# Reading a nanobody interface on ribosomal protein bS6

The surface this nanobody covers on small ribosomal subunit protein bS6, from Actinomycetota, consists of a helix face, mixing charged and small polar side chains, and a neighbouring strand. All structures here are computed, and every change in binding is a model's prediction rather than a measurement.

Target: MREYEVMLILPAEADEKVVSTAADRITKVVSTKGGEVSNIDRWGRRRFAFEIDHANEGYYVVVSFTAEPSSQTELDRVLNLADEVIRHKVIALPAKGRHAKRAEARGGRPRSIDPDPDPEASPAPA

Starting nanobody: QVQLVETGGGLVQPGGSLRLSCTASGFTFRYSSMTWYRQAPGKQRELVAVILTDPSEKNYTDSVRGRFTISRDNTKNMVYLQMNSLKPEDTAVYYCNVISSGSWGQGTQVTVSS

Backbone model:
Amino acid sequence: MREYEVMLILPAEADEKVVSTAADRITKVVSTKGGEVSNIDRWGRRRFAFEIDHANEGYYVVVSFTAEPSSQTELDRVLNLADEVIRHKVIALPAKGRHAKRAEARGGRPRSIDPDPDPEASPAPA
Amino acid sequence: QVQLVETGGGLVQPGGSLRLSCTASGFTFRYSSMTWYRQAPGKQRELVAVILTDPSEKNYTDSVRGRFTISRDNTKNMVYLQMNSLKPEDTAVYYCNVISSGSWGQGTQVTVSS
């Protein structure tokens, strides 16, 4: 059982229902082997540095979860097929121990999250 | 504020049954998957069962599969855990929770002892 994060880019107009549908896909995959989602961090609407799928914005969500490493392949497959997921990136976090504890102490945040956001991007209305 | 209130625990003999209830408020219940956890003394809290926003989608930890059933009632904002064929190793405080909640209820004690 390891800790992971997944960055999701959803349609810019994604609402609570769309976010919950995406989170359900993650939970469905990881819970089959005792994994769970522990946090959903809604970053909100952000402008892309370049166009993706004929759009200039997306709704960014970072989901923290635990899973068996064998779940990662199935999760990638499920998210690739999900209609509401424009892009995703699954990142394994450092294994728990002295190295994982030191990384937490430094507040290392996931930097592999987006195409370079436009500095002028403003939050989407809720 | 997220509020979670667990009820239905008690003392039961091995092989017995209990039904736990969780009343939830302070968030959009129908758009939230819900989880039951348990924590035995000196152990870490562990996942027991999860029910997705689609109530037909459920998963269980291996040690309870086939014995426990999670369900939800979106009109009452309630989650349930039907526990059958209880074993001494099921003894724990049981908690319900919602993803991203920093809040926990008091839990409900389940004790399985002869």

Numbering runs sequentially along each chain, without an antibody numbering scheme. The binder's CDR1 and CDR2 loops meet the helix, while CDR3 and framework residues meet the strand. Each candidate carries swaps in the binder and is compared with the reference, the best design so far.

## p.Ser33Ala/p.Leu52Asp/p.Asn59Leu

Q: Might this candidate be expected to bind the target more poorly?

A: Yes, far poorer binding is expected, with no reliable pose. In the reference, CDR2's Leu52 rests against target Asp24, Thr27 and Lys28, Asn59 hydrogen-bonds to target Ser31, and CDR1's Ser33 only grazes the helix. Aspartate at 52 may be repelled by Asp24.

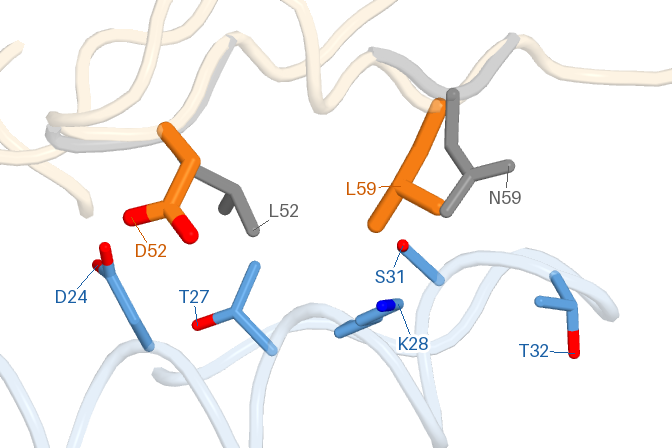
Swaps p.Leu52Asp/p.Asn59Leu near target Asp24, Lys28 and Ser31, with old side chains gray, new ones orange and target residues blue. Throughout, dashed lines are the polar contacts of just the one model drawn; a bond that most other predictions lack is treated as absent in the text.

## p.Leu52Asp/p.Thr53Asp

Q: Would these swaps be predicted to disrupt binding?

A: Yes, severely, and the model cannot place the binder confidently. CDR2's Thr53 normally hydrogen-bonds to target Asp24 through both backbone and side chain. Crowding that carboxylate with more negative charge is a plausible cause.

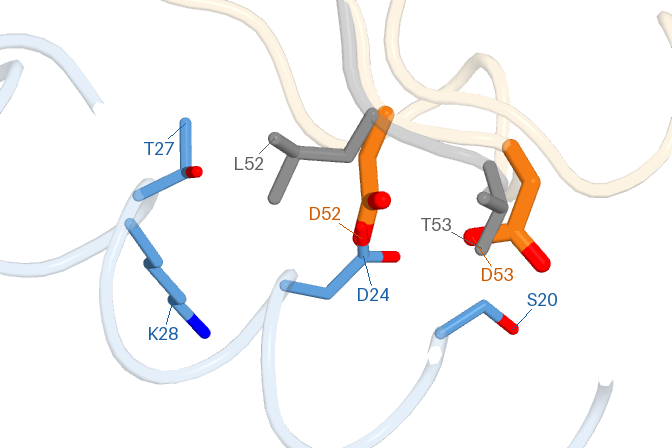
Swaps p.Leu52Asp/p.Thr53Asp beside target Asp24, Thr27 and Lys28.

## p.Leu52Tyr/p.Thr53His/p.Asn59Leu

Q: Would you expect these swaps to loosen the binder's hold?

A: Yes, the predicted hold loosens greatly, leaving no trustworthy pose. Rings at 52 and 53 may be too bulky around target Asp24, and leucine cannot supply Asn59's side-chain hydrogen bond to target Ser31.

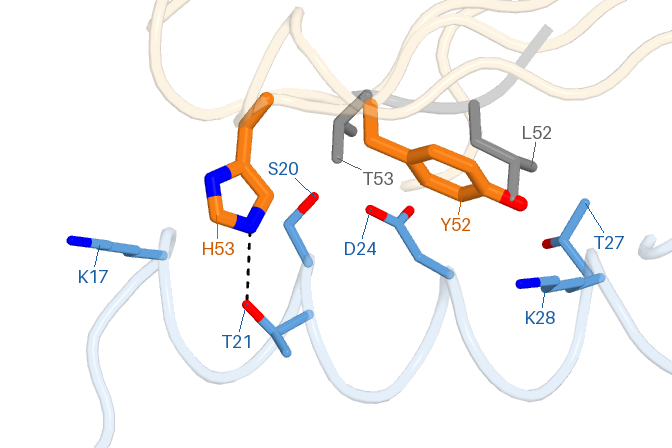
Swaps p.Leu52Tyr/p.Thr53His near target Ser20, Asp24 and Lys28.

## p.Ser33Asp/p.Val50Glu

Q: Does this pair leave the predicted affinity intact?

A: No, it drops steeply, and the pose is uncertain. Ser33 lies near target Asp24, and CDR2's Val50 leans on target Thr27. Carboxylates here would probably shed water without gaining a positive partner.

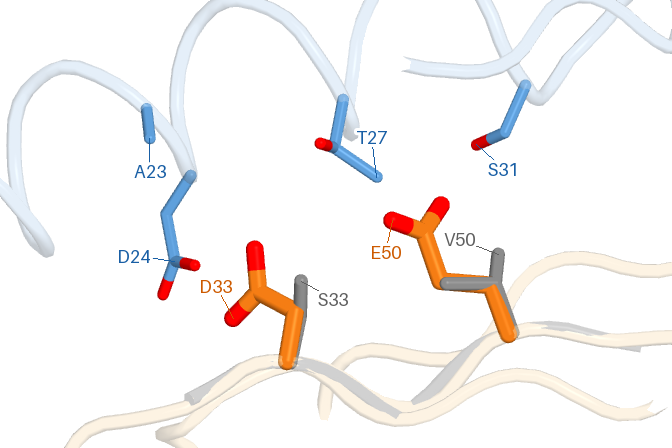
Swaps p.Ser33Asp/p.Val50Glu facing target Asp24, Thr27 and Ser31.

## p.Asn59Asp/p.Ile99Tyr/p.Ser100Ile

Q: Might this candidate be expected to bind more poorly?

A: Yes, it should bind much more poorly, with no dependable placement. In CDR3, Ile99 sits against target Val37, Asn39 and Ile40, while Ser100 hydrogen-bonds to Ile40's backbone. Larger residues may crowd this strand, although the new charge at 59 could also contribute.

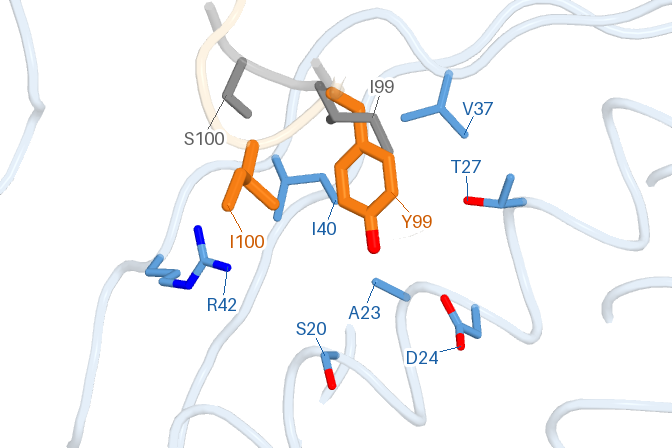
Swaps p.Ile99Tyr/p.Ser100Ile near target Thr27, Val37 and Ile40.

## p.Thr28Leu/p.Glu57Val

Q: Would these swaps disrupt the modelled binding?

A: Yes, it is disrupted, and the binder shifts. CDR1's Thr28 hydrogen-bonds to target Glu16, whereas leucine finds no lasting contact. In CDR2, valine still touches target Lys28 but cannot form Glu57's salt bridge. Binder Tyr31 gains target Ser20, while Val50 leaves target Thr27 and Ile99 leaves target Ile40. The reference stays.

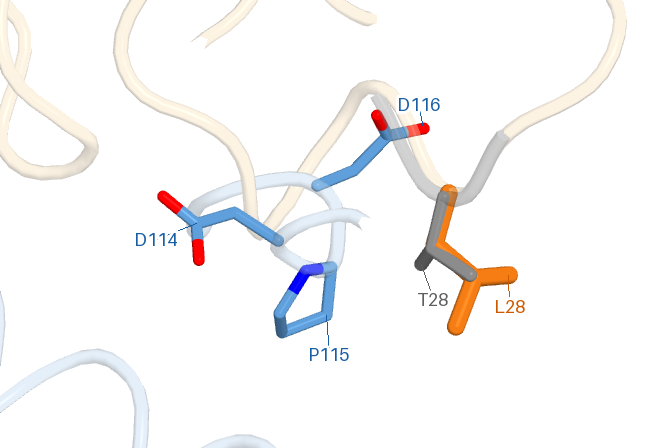
Swap p.Thr28Leu, drawn with target Asp114, Pro115 and Asp116.

## p.Glu57Asp/p.Ile99Val/p.Ser100Gly

Q: Would you expect these swaps to loosen the hold?

A: No, the predicted hold tightens, and this becomes the reference. The shorter Asp57 keeps the salt bridge to target Lys28. Val99 rests only on target Val37, Gly100 gives up the hydrogen bond to target Ile40, and Val50 eases off target Thr27. Ser33 now hydrogen-bonds to target Asp24, but with so much contact lost, the gain has no clear explanation.

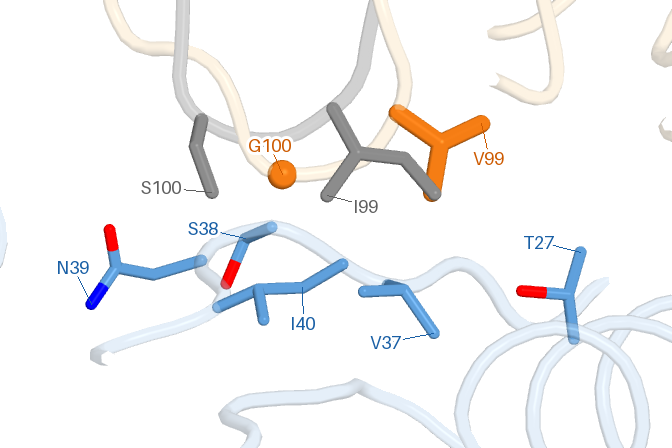
Swaps p.Ile99Val/p.Ser100Gly along target Val37, Ser38, Asn39 and Ile40.

## p.Tyr31Asp/p.Leu52Asn/p.Val99Ile

Q: Do these swaps leave the computed affinity intact?

A: No, it falls sharply, and no convincing pose emerges. CDR1 loses the Tyr31 ring that covers target Glu16 and Lys17, and Leu52's hydrophobic patch turns polar. Isoleucine at 99 was tolerated in the starting design, so the other swaps are likelier culprits.

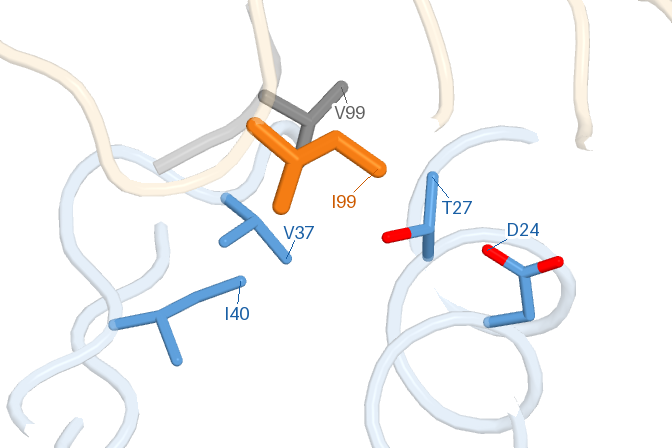
Swap p.Val99Ile near target Thr27, Val37 and Ile40.

## p.Ser33Thr/p.Leu52Ile

Q: Might this candidate be expected to bind more poorly?

A: Yes, far poorer binding is expected, without a reliable pose. Both swaps preserve chemistry but add a branch next to the backbone. That may disturb Ser33's hydrogen bond to target Asp24 or the fit of residue 52 against the helix.

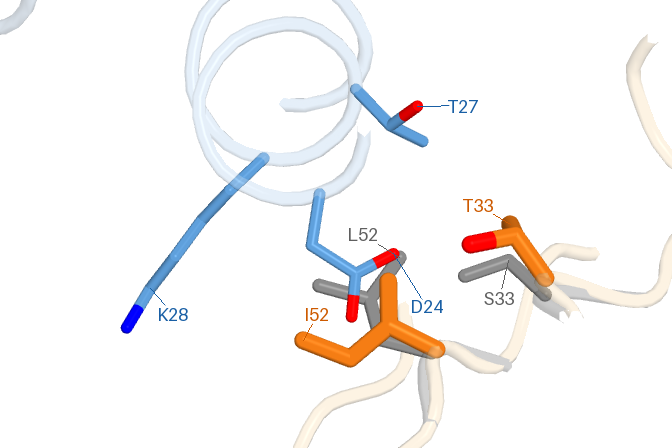
Swaps p.Ser33Thr/p.Leu52Ile beside target Asp24, Thr27 and Lys28.

## p.Thr28Arg/p.Tyr31Asp/p.Val99Tyr

Q: Would these swaps be predicted to disrupt binding?

A: Yes, badly, and the binder's position is unresolved. Arginine could pair with target Glu16, but aspartate at 31 puts a like charge nearby and removes the ring. Tyrosine may also overfill Val99's place against target Val37.

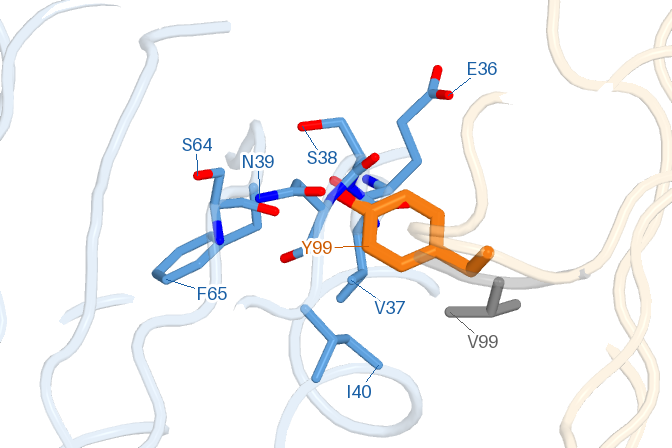
Swap p.Val99Tyr beside target Val37, Asn39 and Ile40.

## p.Val50Asn/p.Leu52Asp/p.Val99Met

Q: Would you expect these swaps to loosen the hold?

A: Yes, the modelled hold loosens greatly, with no credible pose. Val50 only brushes the helix, and methionine keeps 99 hydrophobic, though longer. Suspicion falls again on aspartate replacing Leu52 beside target Asp24, without being proved.

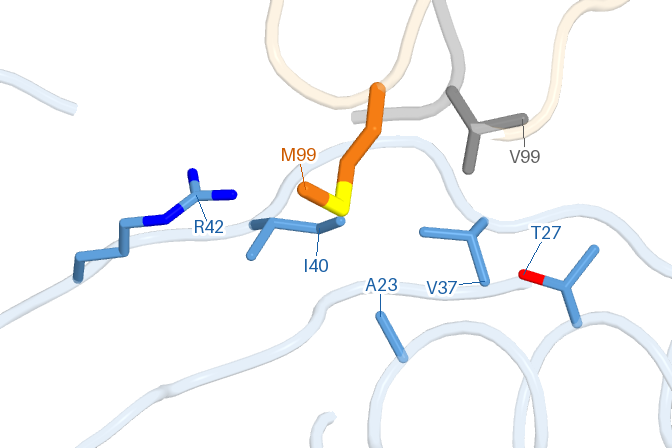
Swap p.Val99Met near target Thr27, Val37 and Ile40.

## p.Val50Thr/p.Gly100Asn

Q: Does this pair leave the predicted affinity intact?

A: No, it actually increases, making this the reference. Asn100 settles against target Asn39 and Ile40 and hydrogen-bonds to Ile40's backbone, as suits a polar residue at a strand edge. The pose shifts: Val99 gains target Ser38 and Asn39, and Asn59 bonds to target Ser31's backbone. Thr50 hardly touches target Thr27, so Asn100 seems the likelier contributor.

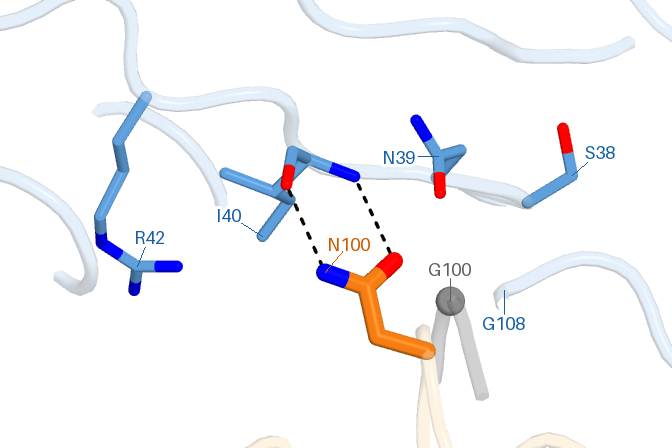
Swap p.Gly100Asn beside target Ser38, Asn39 and Ile40.

## p.Thr28Arg/p.Thr53Ser/p.Asp54Ile

Q: Might this candidate be expected to bind more poorly?

A: Yes, it should bind far more poorly. Arg28 trades threonine's hydrogen bond for a salt bridge with target Glu16. Ser53 still hydrogen-bonds to target Asp24 but no longer nestles against it, and CDR2's residue 54 remains peripheral. The binder shifts and Asp57 loses packing against target Lys28. These modest changes only partly explain the drop.

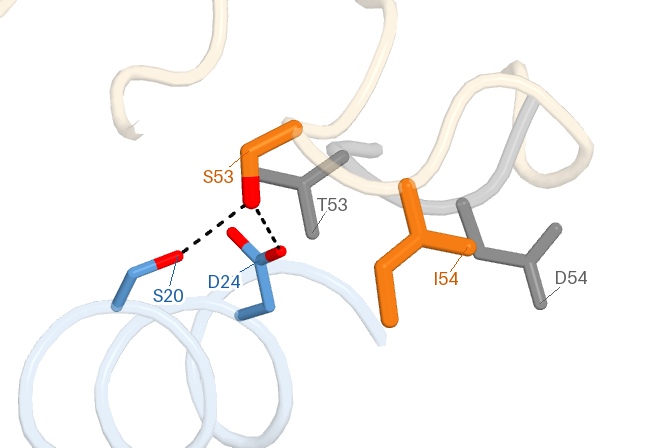
Swaps p.Thr53Ser/p.Asp54Ile near target Ser20 and Asp24.

## p.Leu52Phe/p.Thr53Ser

Q: Would these swaps disrupt the modelled binding?

A: Yes, severely. Phe52 touches the same target residues as leucine, and Ser53 again keeps its hydrogen bonds to target Asp24 while losing the packing. The binder shifts, and Asn59 loses its packing and backbone hydrogen bond at target Ser31. Either the larger ring or the missing methyl group could unsettle CDR2.

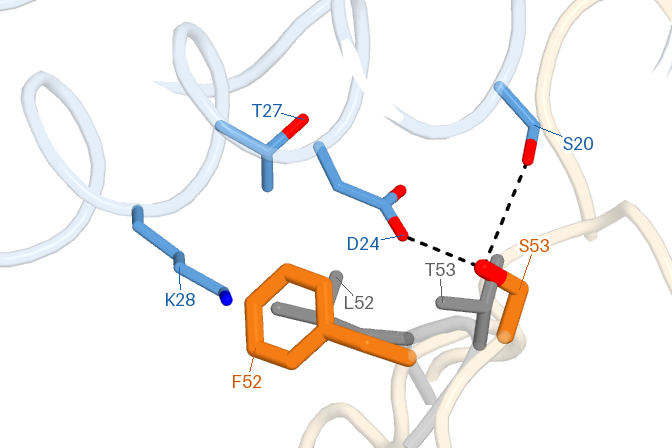
Swaps p.Leu52Phe/p.Thr53Ser against target Asp24, Thr27 and Lys28.

## p.Thr50Val/p.Asn59Ile

Q: Would you expect these swaps to loosen the hold?

A: No, the predicted hold tightens, and this candidate takes over as reference. Ile59 lies against target Ser31 without asparagine's hydrogen bonds, while Val50 only skims the helix. The pose shifts, and Asp57 retains its salt bridge to target Lys28 but loses packing. Nonpolar contact may cost less in displaced water, though neither swap is isolated.

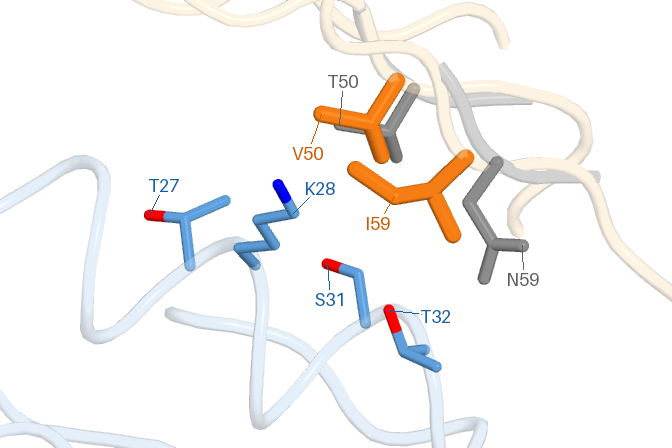
Swaps p.Thr50Val/p.Asn59Ile near target Thr27, Ser31 and Thr32.

## p.Ile59Thr/p.Asn100Leu

Q: Does this pair leave the computed affinity intact?

A: No, it drops steeply, even though Thr59 hydrogen-bonds to target Ser31 and reaches target Thr32. Leu100 touches target Ile40 but loses the backbone hydrogen bond, and Val99 lets go of target Ser38 and Asn39. A weakened grip on the strand may be responsible.

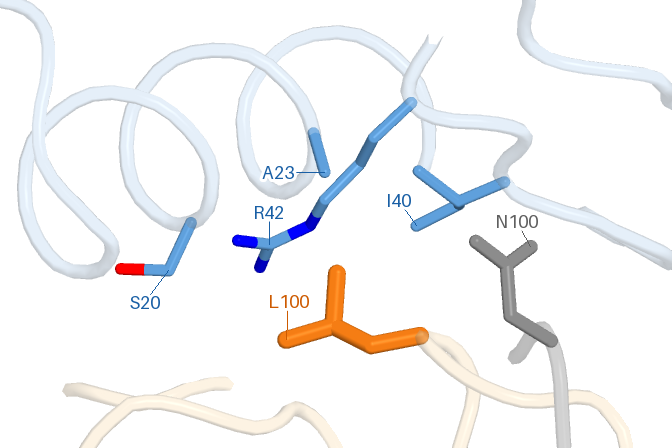
Swap p.Asn100Leu near target Ile40 and Arg42.

## p.Asp57Glu/p.Val99Ile/p.Asn100Ser

Q: Might this candidate be expected to bind more poorly?

A: Yes, poorer binding is expected, so the reference stays. These swaps restore starting residues. Glu57 keeps the salt bridge to target Lys28, Ile99 misses target Ser38, and Ser100 hydrogen-bonds to target Asn39 and Ile40's backbone without asparagine's packing. Snugness along the strand may matter more than extra hydrogen bonding.

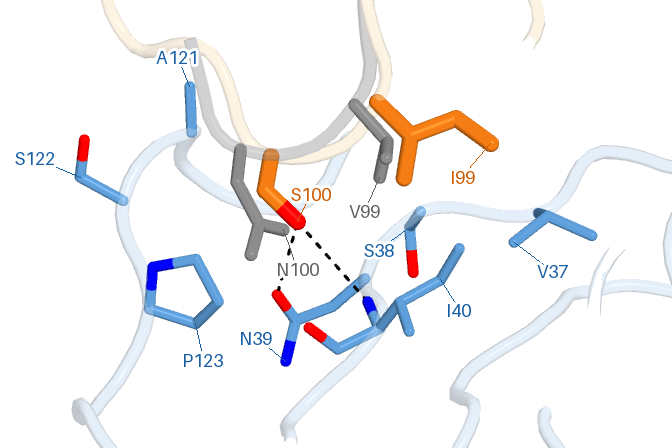
Swaps p.Val99Ile/p.Asn100Ser along target Val37, Ser38, Asn39 and Ile40.

## p.Thr28Asp/p.Ile59Asn/p.Asn100Gly

Q: Would these swaps be predicted to disrupt binding?

A: Yes, severely. Asp28 loses hold of target Glu16, perhaps through repulsion, and Asn59 and Gly100 only graze the target. Val99 also loses target Ser38, Asn39 and Ile40. An earlier reference carried both Asn59 and Gly100, so the fall may combine undone gains with a new cost at 28.

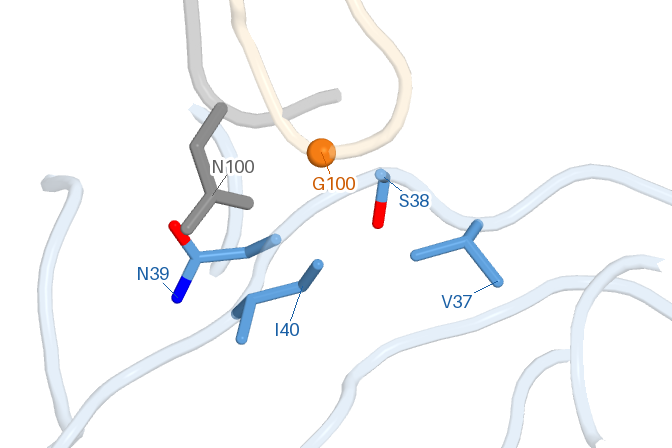
Swap p.Asn100Gly beside target Val37, Ser38, Asn39 and Ile40.

## p.Tyr31Ile/p.Asp57Arg

Q: Would you expect these swaps to loosen the hold?

A: Yes, the predicted hold loosens greatly, and no reliable pose remains. Isoleucine lacks the broad ring covering target Glu16 and Lys17, while arginine replaces the salt-bridge partner of target Lys28 with a like charge.

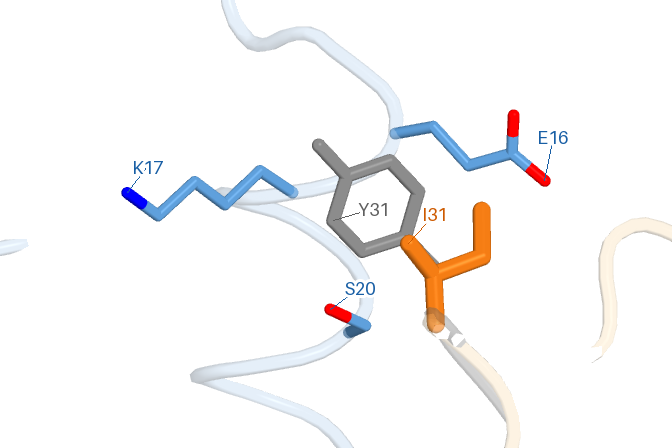
Swap p.Tyr31Ile near target Glu16, Lys17 and Ser20.

## What this target wants from a binder

The best design is the reference reached with p.Thr50Val/p.Asn59Ile. Relative to the start it carries p.Glu57Asp/p.Asn59Ile/p.Ile99Val/p.Ser100Asn, and it is predicted to bind far better, with a confidently modelled interface.

Final nanobody: QVQLVETGGGLVQPGGSLRLSCTASGFTFRYSSMTWYRQAPGKQRELVAVILTDPSDKIYTDSVRGRFTISRDNTKNMVYLQMNSLKPEDTAVYYCNVVNSGSWGQGTQVTVSS

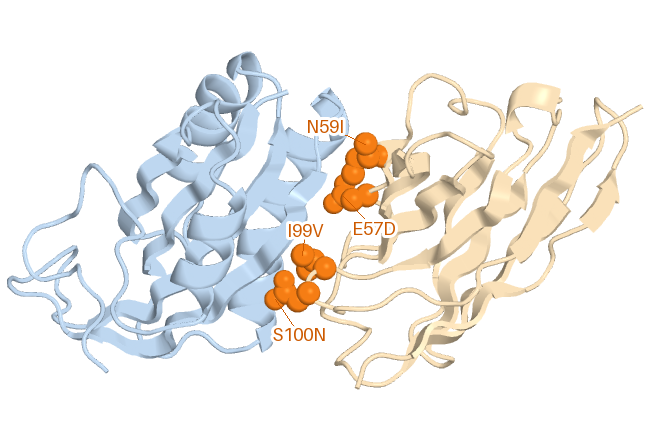
The final complex, with the target pale blue, the binder pale orange and side chains that differ from the start as orange spheres.

Along the helix, the predictions favor Thr28's hydroxyl for target Glu16, Tyr31's ring over target Glu16 and Lys17, and Ser33 and Thr53 as hydrogen-bond partners for target Asp24. Leu52 fits across target Asp24, Thr27 and Lys28, a short acid at 57 pairs with that lysine, and nonpolar Ile59 covers target Ser31.

Along the strand, they favor compact, hydrophobic Val99 against target Val37 through Ile40, and polar Asn100, which both packs and bonds to Ile40's backbone. The binder's framework Tyr37, never swapped, hydrogen-bonds to target Glu36.

The predictions disfavor new acids near target Glu16 or Asp24, a positive charge facing target Lys28, and bulky residues at 99 or 100. Every candidate that replaces Leu52 or Thr53 fares far worse, even with similar chemistry. Because swaps always come in groups, these preferences for single positions remain inferences.